# Shaping a minibinder for SigS

A phenylalanine on one helix of the target lies amid the hydrophobic side chains of a 79-residue starting binder, with lysines and arginines nearby. The target is the RNA polymerase sigma factor SigS from Bacillota, or possibly one domain of it.

Target sequence: MKTEKINSIIKKAKAGDEVSMEYLLKEYSSLVRKKATGLFLMGADKDDLLQEGMIGLFKAILNYDETKEASFDTFAALCINRQMFSAIKGANRKKHKLINEYISIYTEDKEDIPLAIPDEKYNPEVIVTETEALHNLENMIRNKLSSMESKVLDMLIEGHSVAYMSKKTGKNAKSVDNAIQRIKSKVRNILKEEH

Starting binder: MSEDELSDEEYIELLKKIAIGLKAYKEIKEGNPNPIVDGKTYEEALAEFDDDEKALFFGIARNADPALEFIEESLKLAQ

The two are predicted to dock like this:
């Protein structure tokens, strides 16, 4: 722990010195790896969690205010954790949003699947079972998708256009549209098989 | 660029709300059907979540122990 030496290096990195920035990113990369490993056990299956942690570290370097009482090590650890937690929150929101939207599309002309779980059923065993059923449904959908279809599904959740997806996949718009239709068909079939 | 970025205060408050729910959920799984955590029932804790917060909570609830470790570490660091 070399607080005064680290603060000097941080000042240089904030001023744009690339050698100082590279030194800090390398010096604290093991901290990022440690945090990312711990969060993997939380059930985060986001493939780029280590990358999110490095973004958090980079933000910590740029935003560190040495006049505060916290050491850089403490401040960086918090920034890394917050960045990775926000990524997990966003990933979970997108998963649940898409399933609910596709269930809604399936039921537009047949309304056989209830969309909302009644609030008066706050029984934890019921809520846990319904949460597990929704999670299992998402896993069933993902297991039926090709690698490309799963990537397209992620971009649908994020609200991206077909043009954006075409760029990201290297496929033309018609191919992306066909993938979207295959996703919808697979979701519809899975929901029909669940009575 | 990320519009999901939380302020320091928003992050801490979300962590606290999630921790209460996770602790109550663990007690239910361990055989206490009516836990009280920080003055709240499980149902009261869940009632404080919006839809996004519920999605987050249910997404991590299966791994409550490591989730609580992460949250408690983060709350300690924010002191």
């Amino acid at each position: 722990m070399k607080t005064e030496k680290i603060n000097s290096i941080i000042k240089k990195a904030k001023a744009g010195d690339e050698v100082s920035m590279e030194y800090l990113l390398k010096e604290y990369s093991s901290l990022v790896r440690k945090k990312a490993t711990g969060l993997f056990l939380m059930g985060a299956d986001k493939d780029d969690l280590l990358q999110e942690g490095m973004i958090g570290l980079f933000k910590a370097i740029l935003n560190y205010d040495e006049t505060k009482e916290a050491s850089f090590d403490t401040f960086a650890a918090l920034c890394i954790n917050r960045q990775m937690f926000s990524a997990i929150k966003g990933a979970n929101r997108k998963k649940h949003k898409l399933i609910n939207e596709y269930i809604s599309i399936y039921t537009e002309d047949k309304e056989d699947i209830p969309l909302a779980i009644p609030d008066e059923k706050y029984n934890p065993e019921v809520i846990v079972t319904e949460t597990e059923a929704l999670h299992n449904l998402e896993n069933m959908i993902r297991n039926k998708l090709s690698s490309m279809e799963s990537k397209v599904l992620d971009m649908l959740i994020e609200g991206h256009s077909v043009a954006y997806m075409s760029k990201k996949t290297g496929k033309n718009a018609k191919s992306v549209d066909n993938a979207i239709q295959r996703i919808k068909s697979k979701v519809r079939n899975i929901l029909k098989e669940e009575h | 660029m990320s519009e999901d970025e939380l302020s320091d205060e928003e992050y801490i408050e979300l962590l606290k709300k999630i921790a209460i729910g996770l602790k109550a959920y663990k007690e239910i799984k361990e055989g206490n059907p009516n836990p009280i955590v920080d003055g709240k029932t499980y149902e009261e804790a869940l009632a404080e979540f919006d839809d996004d917060e519920k999605a987050l909570f249910f997404g991590i609830a299966r791994n409550a122990d490591p989730a609580l470790e992460f949250i408690e570490e983060s709350l300690k660091l924010a002191q």

However plausible, the structures and binding effects here are computed, not measured. Each design changes the baseline, the best binder so far.

## 1. Y25L, L56E and R62W

What do these changes do when Tyr25 rests on the target's Val128, Leu56 meets its Phe85 and Lys89, and Arg62 grazes its Glu132 and His135?

Predicted binding is much weaker, and no reliable pose emerges. Placing a carboxylate against the target's Phe85 may be costly, but the three effects cannot be separated.

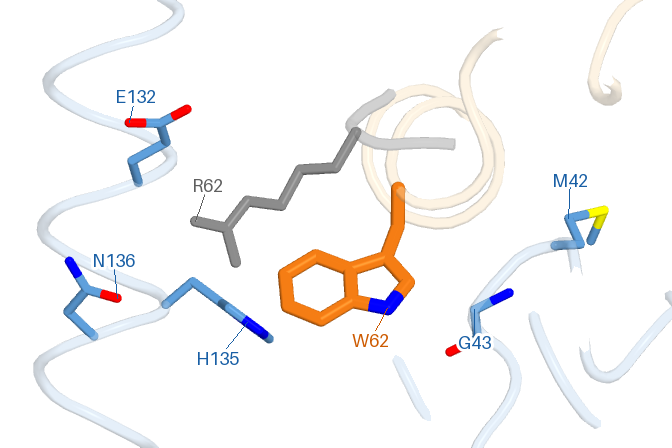
R62W overlaid on the earlier pose, with the old side chain gray, the new one orange, and target residues including Glu132 and His135 blue. Each close-up shows one of several predicted models, with close polar atoms joined by dashes; the description keeps to bonds found in a majority of the models.

## 2. E43D

Glu43 lies against the target's Tyr122. Does shortening it matter?

The result is a predicted loss. Aspartate keeps the charge but holds no lasting contact, suggesting that reach matters here.

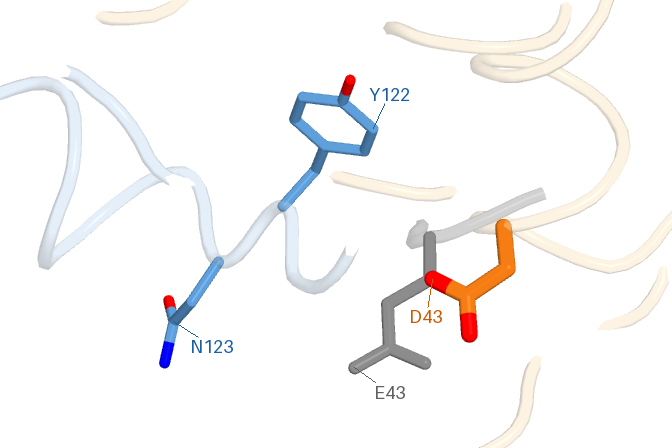
E43D with the target's Tyr122 and Asn123.

## 3. I28L, I60R and E73Q

Ile28 touches the target's Pro124, Ile60 touches its Met42, and Glu73 forms a salt bridge with its Lys35. What if all three change?

A large predicted loss follows, with the binder's placement uncertain. Charge at a hydrophobic contact and removal of the salt bridge are both possible causes.

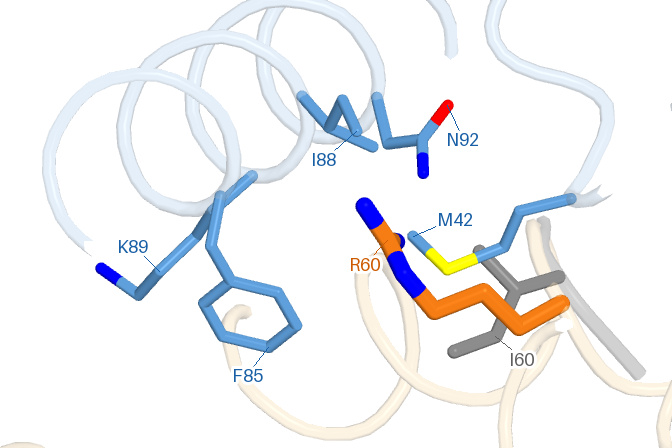
I60R overlaid on the earlier pose, near the target's Met42, Phe85 and Ile88.

## 4. Y11M, P66V and A67L

Tyr11 sits among the target's Leu78, Arg82 and Phe85, Pro66 brushes its Leu41 and Met42, and Ala67 contacts its Met42. How do these replacements fare?

Predicted binding is far weaker, with no dependable pose. Losing the ring or crowding position 67 could be responsible, though neither is tested alone.

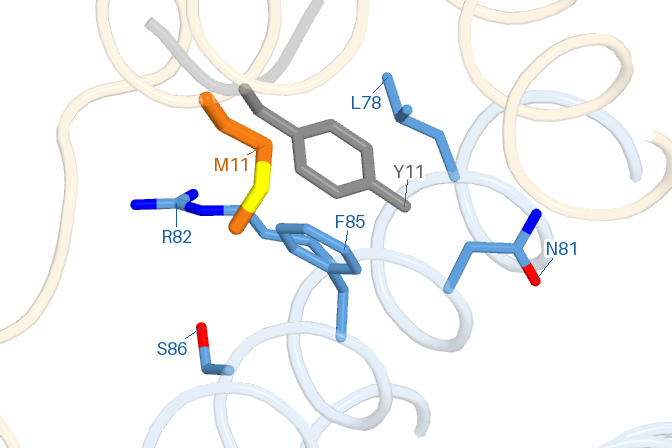
Y11M with the target's Leu78, Arg82 and Phe85.

## 5. A55S

What does a hydroxyl do at Ala55, which sits against the target's His96?

Predicted binding is weaker, even though Ser55 hydrogen-bonds to that histidine and touches the target's Asn92. The bond may not repay the cost of stripping water from the hydroxyl.

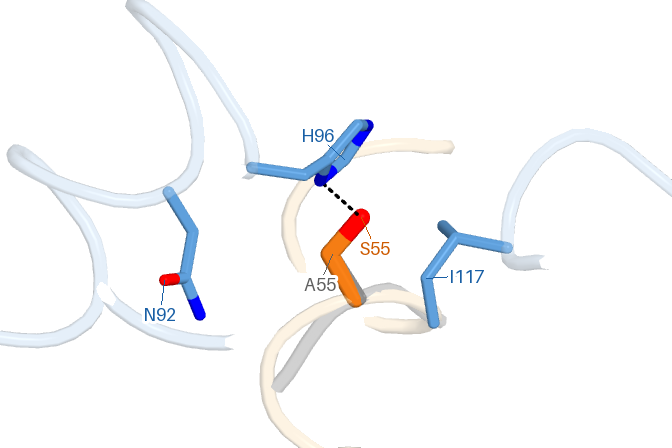
A55S near the target's Asn92 and His96, with the old binder overlaid on the new pose.

## 6. E73Q

What if the only change neutralizes Glu73, the helix 4 partner of the target's Lys35?

The predicted loss is large, and the binder cannot be placed with confidence. Glutamine is similar in size, so the charge probably matters. This change alone could account for design 3.

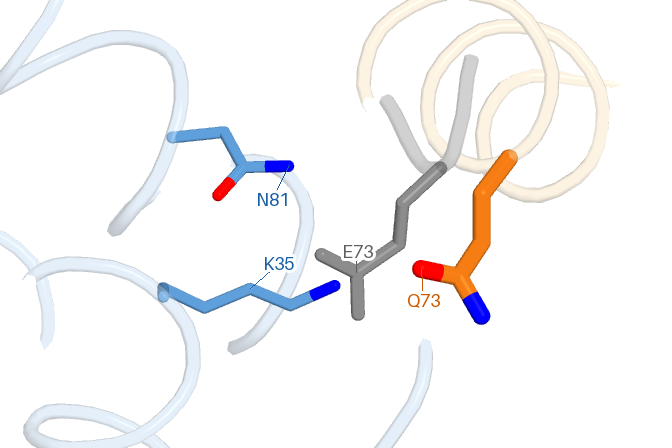
E73Q with the target's Lys35 and Asn81.

## 7. S7E, F70L and E73T

Ser7 has no stable contact, Phe70 nestles among the target's Leu39, Met42, Asn81 and Phe85, and Glu73 pairs with its Lys35. What comes of replacing them?

Predicted binding weakens greatly, leaving no trustworthy pose. Removing the charge at 73 may suffice, so the cost of the smaller Leu70 is unknown.

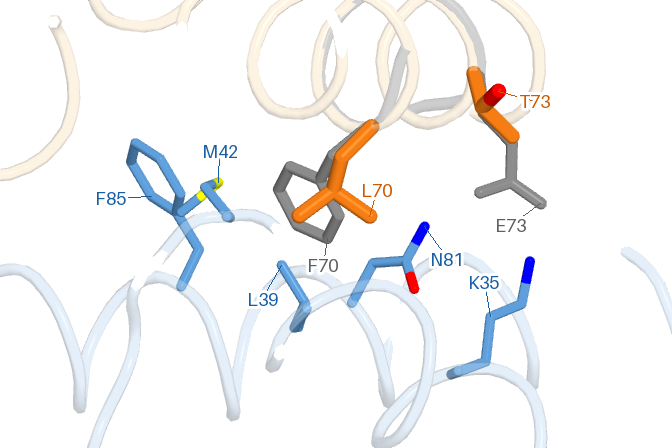
F70L and E73T overlaid on the earlier pose, near the target's Lys35, Leu39 and Phe85.

## 8. Y11F, I18M and P66F

Tyr11 contacts the target's Leu78, Arg82 and Phe85, Ile18 has no steady partner, and Pro66 skims the target's Leu41 and Met42. How does this combination fare?

Predicted binding is stronger, and this design becomes the baseline. Phe11 adds the target's Asn81, while Phe66 meets its Met42 and Leu134. The pose shifts, and the binder's Tyr25 and Tyr42 leave the target's Val128 and Pro124. Better aromatic packing may explain the gain, but no change is isolated.

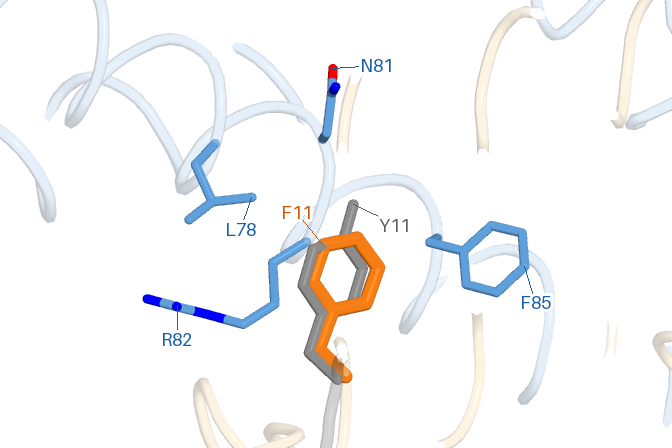
Y11F near the target's Leu78, Asn81, Arg82 and Phe85, with the old binder overlaid on the new pose.

## 9. N63D

Asn63, in a binder loop, touches the target's Met42 and hydrogen-bonds to its backbone. What does aspartate do here?

It brings a large predicted loss. The pose moves and Asp63 has no steady contact, plausibly because it lacks asparagine's hydrogen-bond donor.

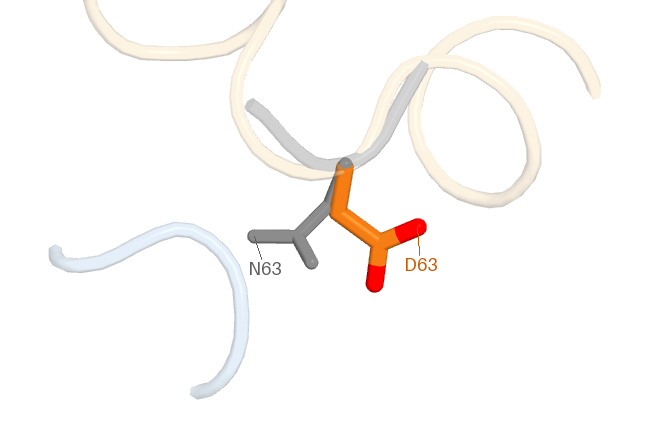
N63D with the old binder overlaid on the new pose and no target residue close enough to draw.

## 10. A19G

Ala19, in helix 1, makes no lasting target contact. Does removing its methyl group matter?

There is a predicted gain, and Gly19 joins the baseline. The pose shifts, but glycine makes no steady contact either, so the contacts leave this result unexplained.

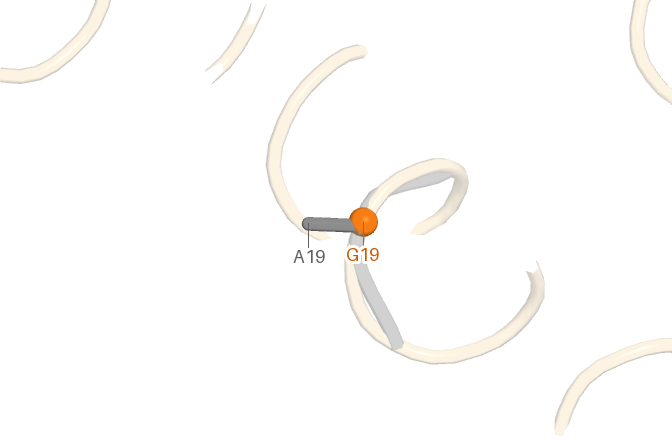
A19G with the old binder overlaid on the new pose and no target residue within drawing range.

## 11. E3L, A61M and F70T

Glu3 has no regular partner, Ala61 just reaches the target's Leu134, and Phe70 lies on its Leu39, Asn81 and Phe85. What happens when they change together?

Predicted binding is much weaker. In a shifted pose, Leu3 gains backbone hydrogen bonds to the target's Arg82 and Ser86, Met61 holds no contact, and Thr70 loses the target's Leu39. The missing ring may outweigh the new contacts, though other parts of the interface also rearrange.

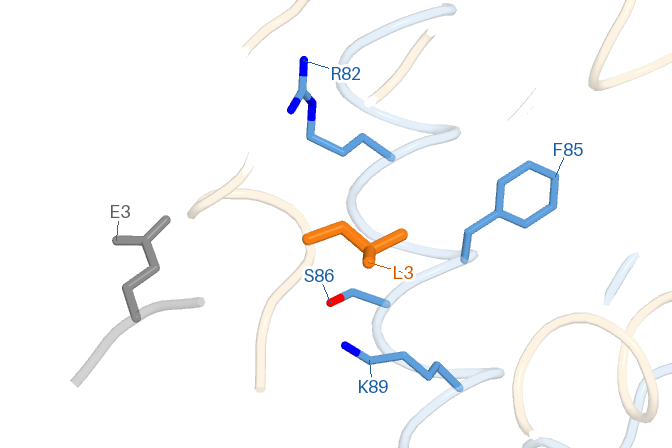
E3L near the target's Arg82, Phe85, Ser86 and Lys89, with the old binder overlaid on the new pose.

## 12. L77E

The binder's Leu77 covers the target's Thr74, Ala77 and Leu78. How does an acid fare there?

The predicted loss is large. Glu77 forms a salt bridge with the target's Lys35 but gives up its Thr74 and Leu78, and the binder's Leu14 and Leu56 lose contacts as the pose moves. This patch seems to need hydrophobic cover more than another ion pair.

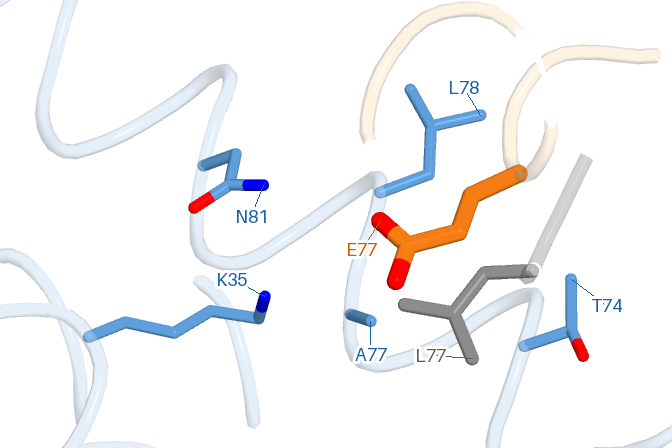
L77E with the target's Lys35, Thr74, Ala77 and Leu78.

## 13. R62F

Arg62 now touches the target's Leu134 and lies near its positively charged Lys95. What does phenylalanine do instead?

Predicted binding strengthens, making this the baseline. Phe62 rests on the target's Glu132 and His135, and in the adjusted pose the binder's Tyr25 and Ile28 regain the target's Val128 and Pro124. Relief of repulsion and added packing probably both help. Design 1 also has a ring here, so its loss may reflect its other changes or tryptophan's bulk.

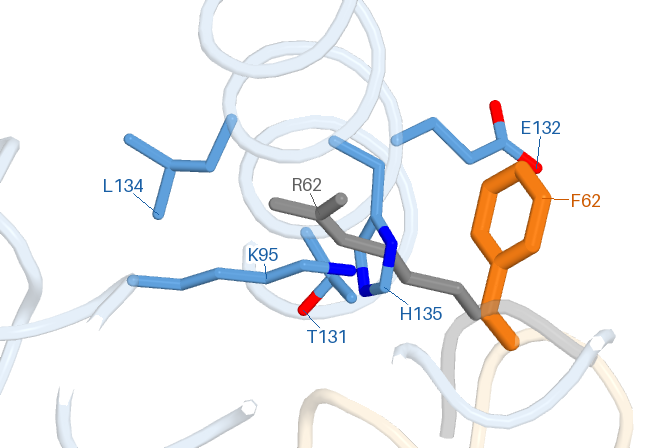
R62F with the target's Lys95, Glu132, Leu134 and His135.

## 14. L46A

What comes of trimming Leu46, a helix 2 residue without a stable target contact?

Predicted binding is about the same, and the baseline stays. Ala46 also lacks a partner, suggesting that this position contributes little to the interface.

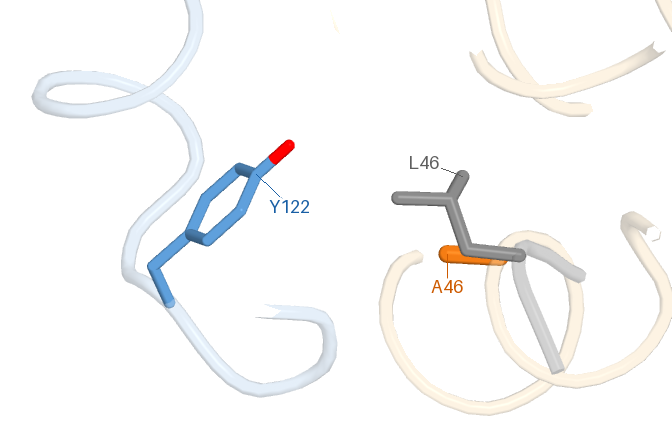
L46A with the target's Tyr122.

## 15. Y25V

Tyr25 leans on the target's Val128. What difference does valine make?

Predicted binding is essentially unchanged, and the change is not kept. Val25 only grazes that valine, and the binder's Glu3 loses a salt bridge to the target's Arg93, so neither interaction appears decisive.

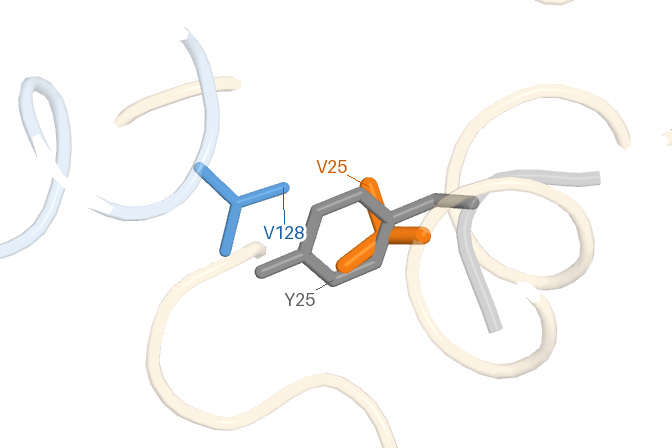
Y25V with the target's Val128.

## What does SigS want from a binder?

Design 13 is the best overall, carrying Y11F, I18M, A19G, R62F and P66F. Its predicted binding is much stronger than the starting binder's, and its interface is modelled with confidence.

Final binder: MSEDELSDEEFIELLKKMGIGLKAYKEIKEGNPNPIVDGKTYEEALAEFDDDEKALFFGIAFNADFALEFIEESLKLAQ

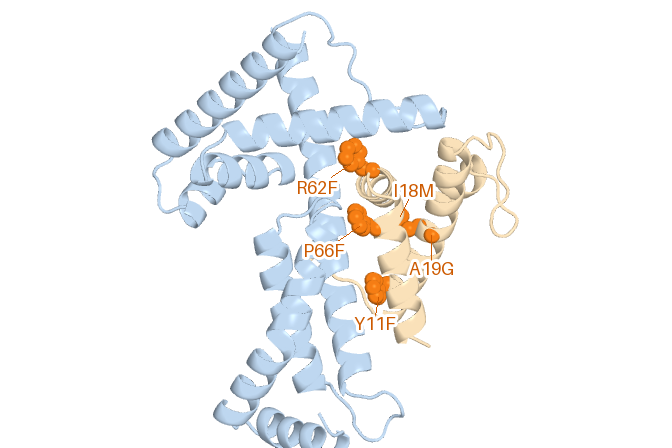
The final complex, with the target pale blue, the binder pale orange, and side chains that differ from the start as orange spheres.

The predictions favor hydrophobic cover for the target's Phe85, supplied by the binder's Phe11, Leu14, Leu15, Leu56 and Phe70, with Leu77 extending it along the same target helix. They also favor phenylalanine over arginine at binder position 62, and glycine at 19 for unclear reasons. Phe11, Met18 and Phe66 are supported as changes only in combination.

Among the binder's polar residues, the predictions favor a negative charge at 73 facing the target's Lys35, an asparagine at 63 bonding to the target's loop backbone, and glutamate's reach at 43. They disfavor an acid at 63 or 77, a neutral residue at 73, and serine in place of Ala55. A new hydrogen bond or salt bridge need not bring a predicted gain, especially when it displaces nonpolar packing.